The starting design is a 91-residue helical minibinder that rests helices 2 and 4 against a MarR family transcriptional regulator from Methanosarcina acetivorans.

Target: MNDVDLLRVKIMNEETTIKWIEDIDTVDKMISFTYSSVQKNFEEELAQYRMGWVHYAILMSLFDHEGCSQESLARSGEFNKTMITRSILRLEEEDIIYRKIDLDDKRVKRLYLAKKGKKLRYKMEKIRLELNILLLKGFDSEELASVTEIMRKIALNASRL

Starting design: KKKKDDEDDEEAEKLFKELEEKFEKAKKSGSASSEDLLMMALFVLDVIIKSDDGNQELRKELEKLIQKIAKHFKDNAGFRLIFRFLRRFIQ

Predicted starting complex, target first:
Amino acid sequence: MNDVDLLRVKIMNEETTIKWIEDIDTVDKMISFTYSSVQKNFEEELAQYRMGWVHYAILMSLFDHEGCSQESLARSGEFNKTMITRSILRLEEEDIIYRKIDLDDKRVKRLYLAKKGKKLRYKMEKIRLELNILLLKGFDSEELASVTEIMRKIALNASRL
Amino acid sequence: KKKKDDEDDEEAEKLFKELEEKFEKAKKSGSASSEDLLMMALFVLDVIIKSDDGNQELRKELEKLIQKIAKHFKDNAGFRLIFRFLRRFIQ
């Protein structure tokens, strides 16, 4: 989905947006719209914590993989190096995370949750779960299993791009 | 802080009871929609959030309940996503 299409969606009313979604005919446009909508939802929910989407993504990674390197976050490809560096600095300034230089390679910095960051875990997980409830409304168990498998296949193909 | 802790504990226990009731209702019906499972997960998080400052007795009871839910729904086709989410809170 190009930038013009995304802008049109942002300025349309709800009825027009639903009709536009019904006309989407390619997987890449569906993914683009869904991602933009998900990102917007997280930005709105995270505003109360003075955080953005990139901060949230970093924290969610650390909740599962504390001690990962700053380089490994950039390697995922979702965010560029500048966005990640700025977000880490902000999270560090807010005492949500801290960094340690790796014992074996002084150029590697590893990220850890500070006490304030650990306290945010359940609130951040709640934001994700509430979004999933909304996205999966009306799905039965078989549909949920199917969509997960389909999306996994798409994600694997995307990782080879 | 002491009065706030008592109010949070009371609400957390209320939410835990509501979670138990939702689980028992799902057991009686013999099935649970993906929406039902996601709502149960939301109640789990609400209990955790409201008991944030260490109602460890409730946390232990919650862990037991999560294990019961996971055991009951282990063969549900859509459960895998919810179990991965709930597993993050089981130690």
């Amino acid at each position: 989905m190009n930038d013009v299409d995304l802008l049109r969606v942002k300025i349309m009313n709800e009825e027009t947006t639903i009709k536009w979604i019904e006309d989407i005919d390619t997987v890449d446009k569906m993914i683009s719209f869904t991602y933009s909508s998900v990102q917007k939802n997280f930005e709105e929910e995270l505003a109360q914590y003075r955080m953005g989407w990139v901060h949230y993504a970093i924290l969610m990674s650390l909740f599962d993989h504390e001690g990962c390197s700053q380089e490994s976050l950039a390697r995922s490809g979702e965010f560029n190096k500048t966005m990640i560096t700025r977000s880490i600095l902000r999270l560090e300034e807010e005492d949500i995370i801290y960094r340690k230089i790796d014992l074996d390679d002084k150029r590697v910095k590893r990220l850890y949750l500070a006490k304030k960051g650990k306290k945010l875990r359940y609130k951040m997980e709640k934001i994700r779960l509430e979004l999933n409830i909304l996205l999966l409304k009306g799905f039965d168990s078989e549909e949920l299993a199917s969509v997960t498998e389909i999306m996994r296949k798409i994600a694997l193909n995307a990782s080879r791009l | 802080k002491k009065k706030k802790d008592d109010e949070d504990d009371e609400e957390a226990e209320k939410l835990f009871k509501e979670l138990e009731e939702k689980f028992e209702k799902a057991k009686k019906s013999g099935s649970a929609s993906s929406e039902d499972l996601l709502m149960m997960a939301l109640f789990v998080l609400d209990v955790i959030i409201k008991s944030d400052d260490g109602n460890q007795e409730l946390r232990k009871e919650l862990e037991k309940l999560i294990q019961k839910i996971a055991k009951h729904f282990k063969d549900n086709a859509g459960f895998r996503l919810i179990f991965r989410f709930l597993r993050r809170f089981i130690q």

On binder helix 2, Leu38, Ala41, Leu42, Leu45, Ile48 and Ile49 cover the target from Tyr122 to Leu136, while Asp46 pairs with target Lys126. Helix 4 adds packing through Leu81, Phe85 and Phe89, and salt bridges through Arg88. Below, Asp64 and all residues numbered above 100 belong to the target.

All structures and binding effects here are predictions from modelled interfaces, not measurements. Each step is compared with the baseline, the best design so far, and its mutations are kept only if they improve on it.

## Step 1

L42F/R88L/F89L is expected to reduce affinity sharply. No reliable pose emerges, so the new contacts are unknown. Leucine cannot make Arg88's salt bridges to target Asp64 and Glu125, but both packing positions change too, and the effects cannot be separated.

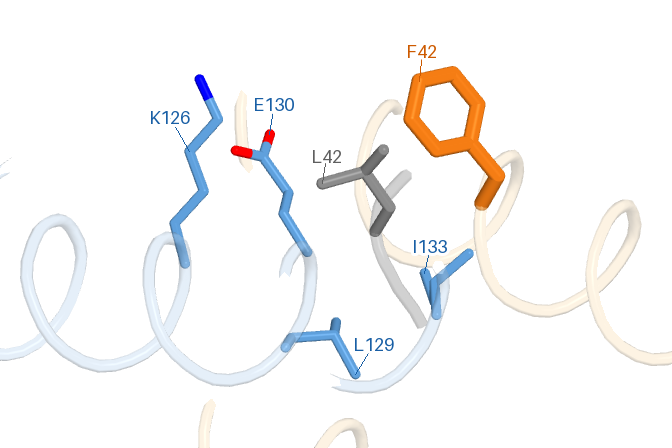
L42F beside Lys126, Leu129, Glu130 and Ile133, with the old side chain gray, the new one orange and target residues blue. Dashes in these pictures mark polar contacts in a single prediction; a bond that most other predictions lack is treated as absent in the text.

## Step 2

I49E is expected to enhance affinity greatly and becomes the baseline. Ile49, on helix 2, lay against target Tyr122, Lys123 and Lys126; Glu49 packs only on Tyr122. The binder shifts, gaining hydrogen bonds from its backbone to Tyr122 and Ser141. An acid plausibly suits the neighboring lysines better than a hydrocarbon does, although it forms no salt bridge in this pose.

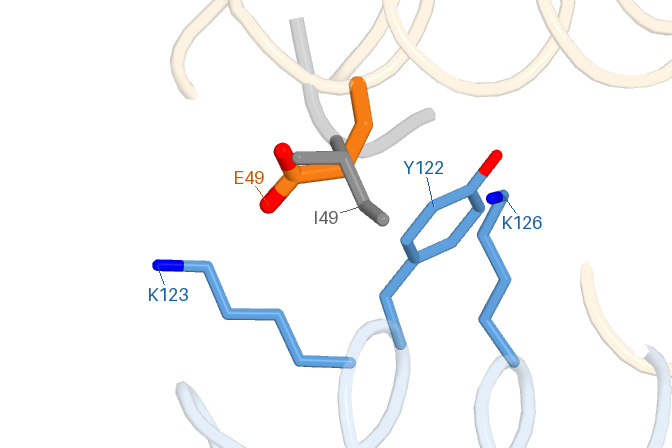
I49E with target Tyr122, Lys123 and Lys126.

## Step 3

With F85Y, a large drop in affinity is expected. Phe85, on helix 4, touched target Tyr122, Glu125, Lys126 and Leu129; tyrosine sits against Arg128 and Leu129 instead. The binder moves and loses the hydrogen bonds just gained, suggesting that this particular pose accommodates the added hydroxyl poorly.

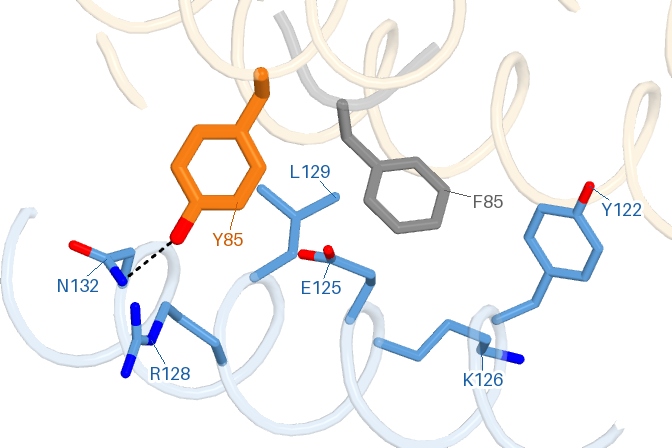
F85Y among target Tyr122, Glu125, Lys126, Arg128 and Leu129.

## Step 4

S34A/A77K/R88K is expected to reduce affinity severely, and its placement is uncertain. Ser34 had no stable contact, Ala77 nestled against target Phe139, Asp140 and Leu144, and Arg88 bridged to Asp64 and Glu125. Lysine might crowd the alanine's site, but no mutation is isolated.

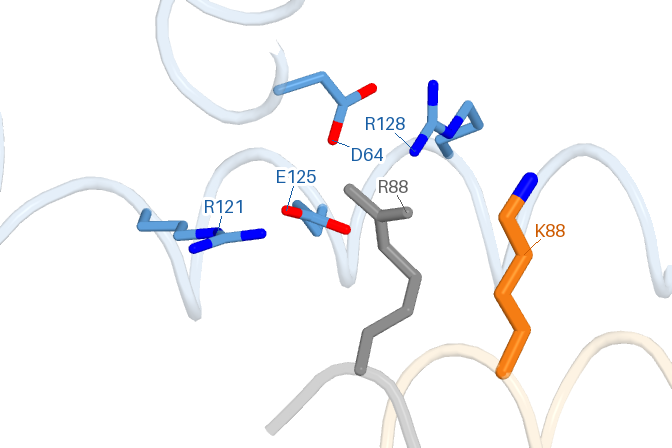
R88K, overlaid on the baseline pose, with target Asp64, Arg121, Glu125 and Arg128.

## Step 5

D46I brings a steep expected reduction in affinity. Asp46 formed a salt bridge with target Lys126, whereas isoleucine finds no lasting partner and the pose shifts. The bridge apparently outweighs any repulsion between Asp46 and nearby Glu130.

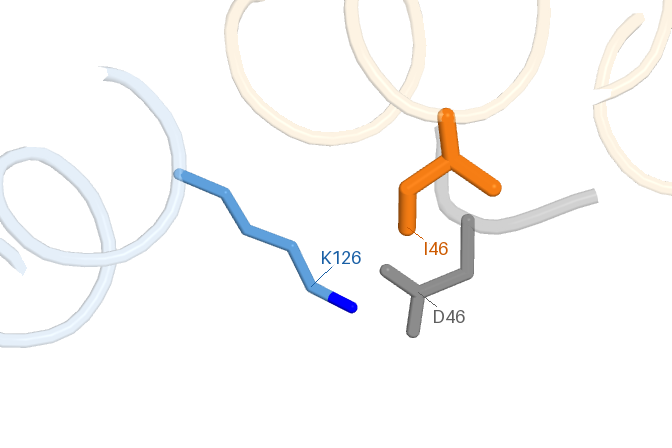
D46I near target Lys126.

## Step 6

For D46W/E49I/N76W, expected affinity falls dramatically. No dependable pose is found. Both acids near target Lys126 disappear, consistent with steps 2 and 5, though the bulky replacement for loop residue Asn76, which only grazed Phe139 and Asp140, may also contribute.

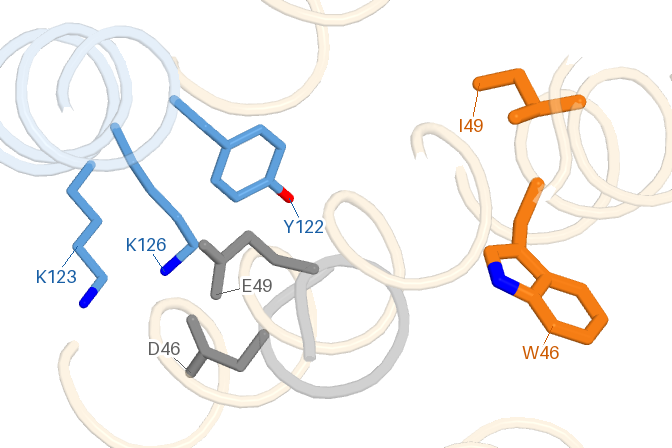
D46W/E49I, overlaid on the baseline pose, with target Tyr122, Lys123 and Lys126.

## Step 7

L42F alone is expected to reduce affinity strongly. Leucine packed on target Ile133; the ring meets Lys126 and Leu129 instead. The binder repositions and loses its hydrogen bonds to Tyr122 and Ser141, so phenylalanine may be too bulky here.

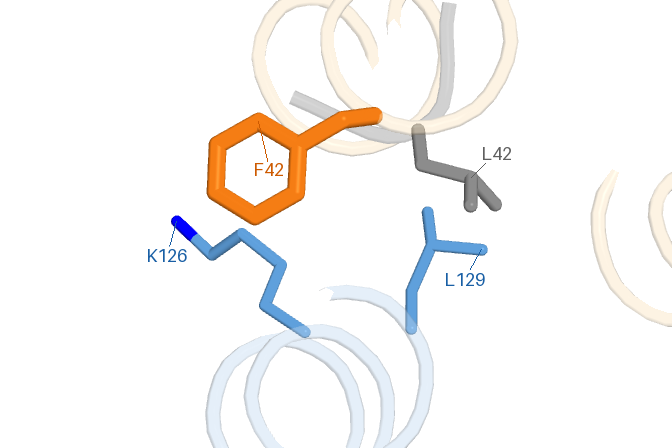
L42F with target Lys126 and Leu129, the old binder overlaid on the new pose.

## Step 8

A major loss of affinity is expected from E49K/R84E/F85I. The complex cannot be placed reliably. Lys49 would bring positive charge toward the target's lysines, and Ile85 removes a well-packed ring, while Arg84 only brushed Leu144. Their separate costs are unknown.

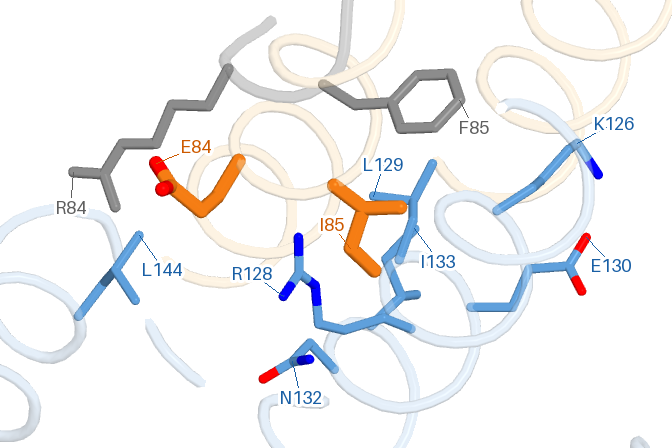
R84E/F85I, overlaid on the baseline pose, with target residues including Arg128, Leu129, Asn132 and Leu144.

## Step 9

A32P/S34A/A77K is expected to enhance affinity and becomes the baseline. Positions 32 and 34 previously lacked stable contacts. In the shifted pose, Pro32 makes a backbone hydrogen bond with target Ser141, and Ala34 takes over Ala77's backbone bond to Phe139 and its packing on Phe139 and Leu144. Lys77 merely skims Ala145.

S34A/A77K also appeared in step 4, so its effect depends on the accompanying mutations. Proline may help by stiffening the loop before helix 2, but it is never tested alone.

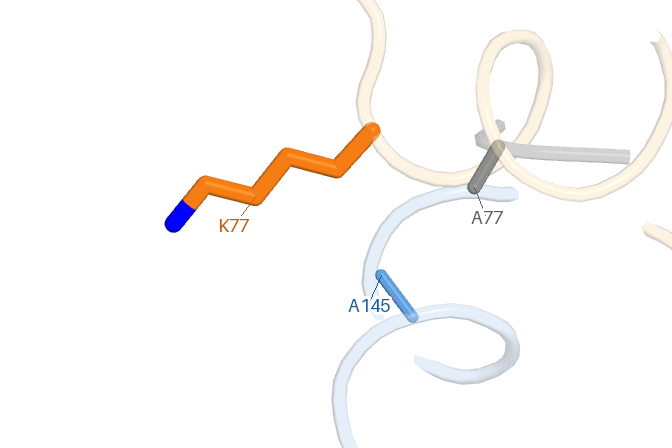
A77K near target Ala145, the old binder overlaid on the new pose.

## Step 10

Expected affinity rises with L45I/F85Y/R88K, which becomes the baseline. Position 45 trades target Glu125 and Leu129 for Tyr122, keeping Lys126. Tyr85 retains phenylalanine's packing on Glu125 and Leu129 and adds a hydrogen bond to Glu125. Lys88 keeps the Asp64 bridge, gives up the Glu125 bridge and avoids the like charge of Arg121.

Unlike in step 3, the hydroxyl has a partner, perhaps because the pose and neighbors differ. The credit belongs to the combination.

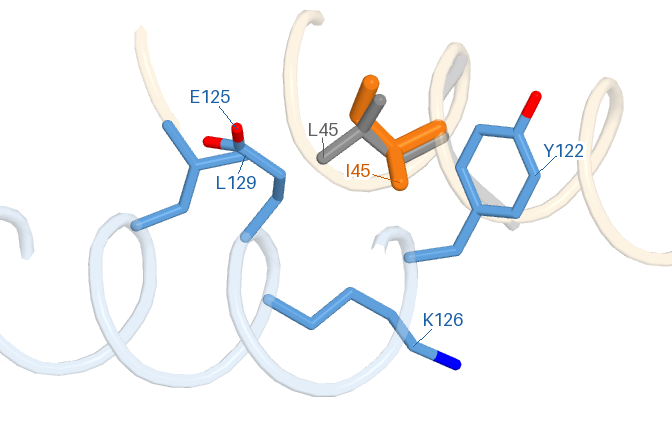
L45I with target Tyr122, Glu125, Lys126 and Leu129.

## Step 11

G78F is expected to reduce affinity substantially. Gly78, on helix 4, lay lightly against target Ser141, Leu144 and Ala145. The ring packs on Leu144, but binder Leu37 and Asn76 lose Ser141, and Leu81 loses Ala145. The bulk probably wedges this region apart.

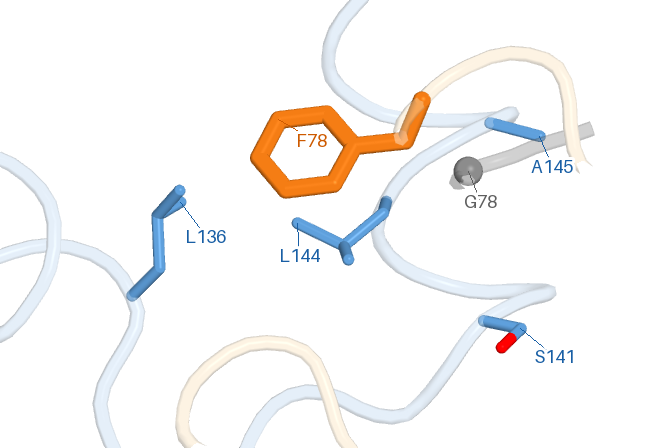
G78F among target Leu136, Ser141, Leu144 and Ala145.

## Step 12

E63K leaves expected affinity essentially unchanged. Neither side chain engages the target from this helix 3 position, which likely explains why charge reversal is tolerated. Pro32's backbone bond to Ser141 lapses without evident cost.

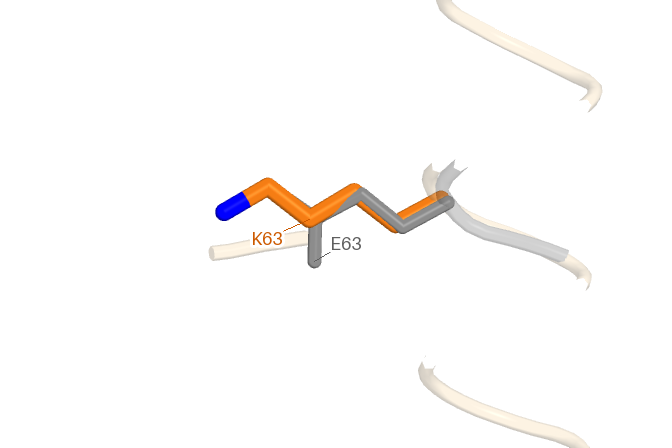
E63K, with no target residue close enough to draw.

## Step 13

K77R is expected to make little difference to affinity. Lysine only skimmed target Ala145; arginine packs on Ala145 and Glu142 and forms a salt bridge with the latter, while Pro32's backbone bond disappears. An added salt bridge does not guarantee a gain.

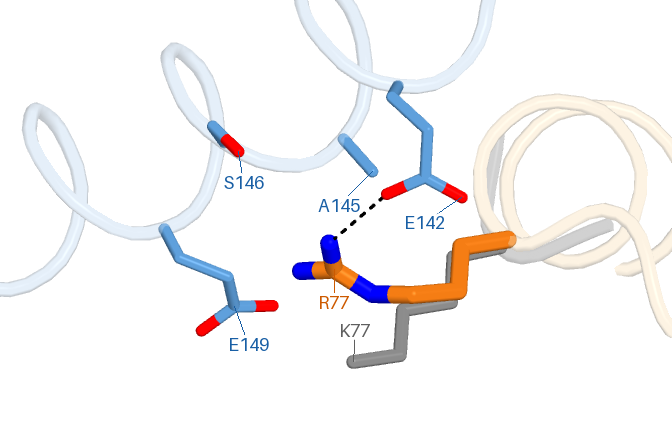
K77R near target Glu142, Ala145, Ser146 and Glu149.

## Step 14

L37F/L38E/D46E is expected to reduce affinity. On helix 2, Phe37 keeps leucine's contact with target Ser141. Glu38 keeps Asn132, Ile133 and Leu136, but puts charge on a largely nonpolar patch. Glu46 touches Lys126 without aspartate's salt bridge. Either acid could account for the decline.

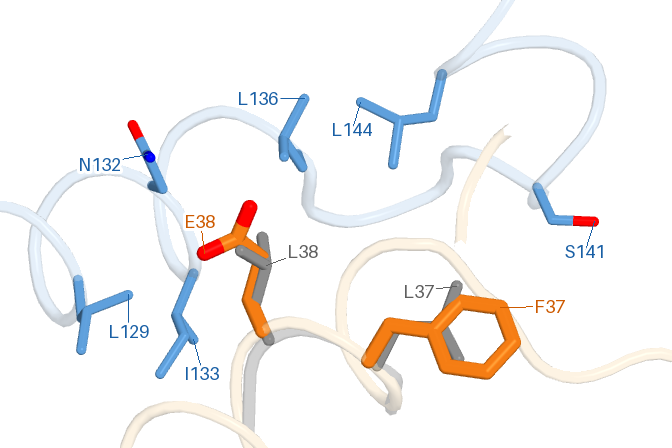
L37F/L38E with target Asn132, Ile133, Leu136, Ser141 and Leu144.

## Step 15

No appreciable change in affinity is expected from S33T/E63K/I66V. Loop position 33 grazes target Phe139, Asp140 and Ser141 before and after, and the helix 3 positions remain uninvolved. Pro32's backbone bond again proves dispensable.

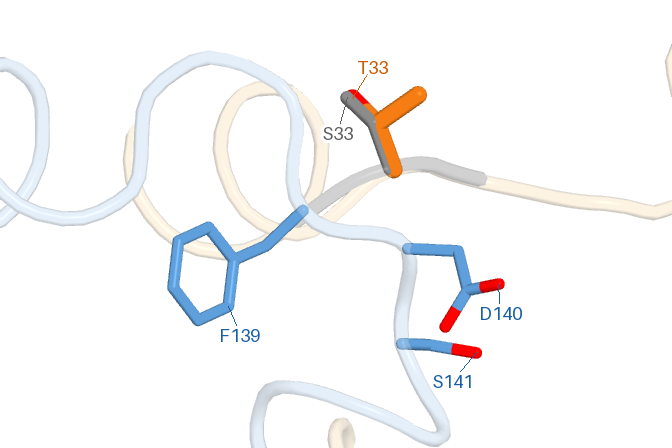
S33T, from the triple mutant, beside target Phe139, Asp140 and Ser141.

## Step 16

S33T alone is expected to be neutral for affinity. Threonine brushes the same target loop as serine, and its extra methyl group seems to find nothing to fill.

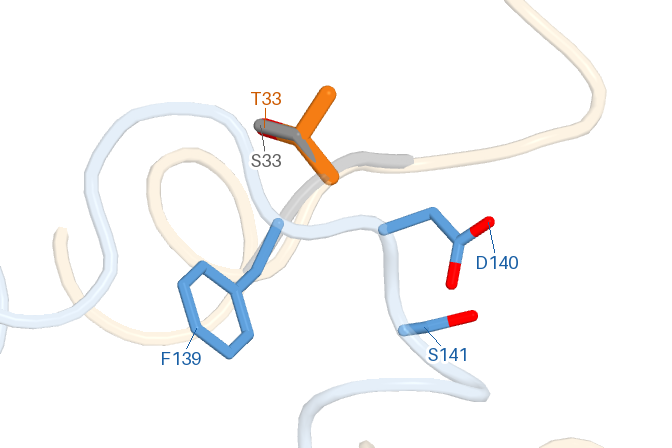
S33T with target Phe139, Asp140 and Ser141.

## Step 17

A41Q/L42A/I45V is expected to reduce affinity heavily. Gln41 packs on target Leu129 as alanine did. Ala42 loses Lys126 and Glu130 and hardly reaches Leu129, while Val45 keeps Tyr122 but swaps Lys126 for Leu129. Thinner packing along helix 2 is a plausible cause, though the larger, polar glutamine may contribute.

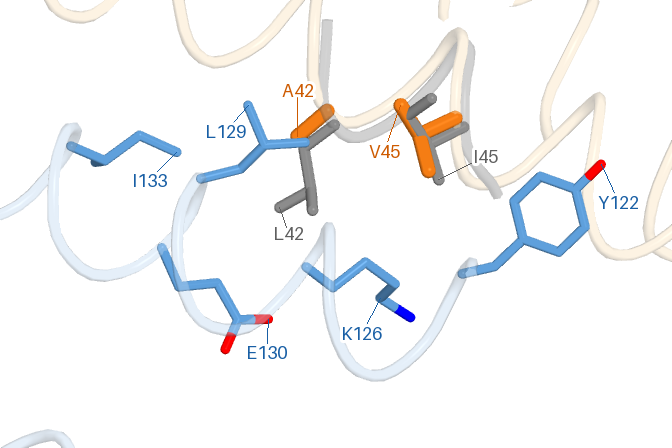
L42A/I45V with target Tyr122, Lys126, Leu129, Glu130 and Ile133.

## What this target wants

The best design comes from step 10 and carries A32P/S34A/L45I/I49E/A77K/F85Y/R88K. Its interface is modelled with confidence, and its expected affinity is far above that of the start.

Final design: KKKKDDEDDEEAEKLFKELEEKFEKAKKSGSPSAEDLLMMALFVIDVIEKSDDGNQELRKELEKLIQKIAKHFKDNKGFRLIFRYLRKFIQ

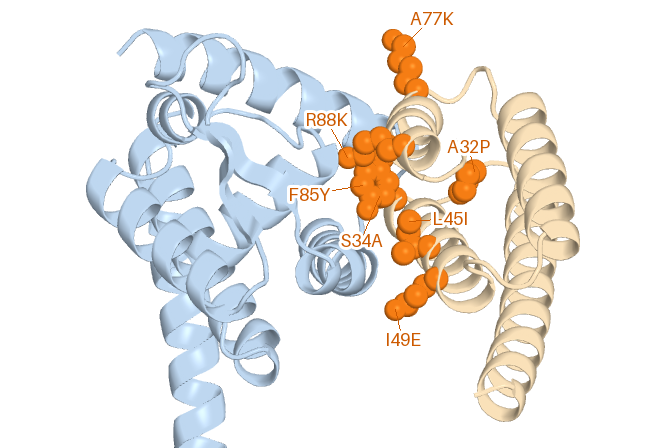
The final complex, with the target pale blue, the binder pale orange and side chains that differ from the start as orange spheres.

The predictions favor a medium-sized aliphatic ridge on binder helix 2: Leu38 against target Ile133 and Leu136, Leu42 against Leu129, and Ile45 against Tyr122. Beside it they favor acids, with Asp46 bridging to Lys126 and Glu49, in the final pose, to both Lys123 and Lys126.

On helix 4, the favored arrangement has aromatic rings at 85 and 89 against target Glu125 and a positive side chain at 88 for Asp64. Tyrosine at 85 appears useful only where its hydroxyl finds a partner. Near the target's Phe139 to Ala145, the models favor compact residues that allow close backbone approach: Pro32, Ala34 and Gly78.

The changes to avoid, as predicted, are aromatic bulk at 42 or 78 and loss of the acids at 46 and 49. Evidence from combined mutations also argues against charging 38 or trimming 42 and 45. Positions 33, 63 and 66 tolerate the substitutions tried, with no expected gain.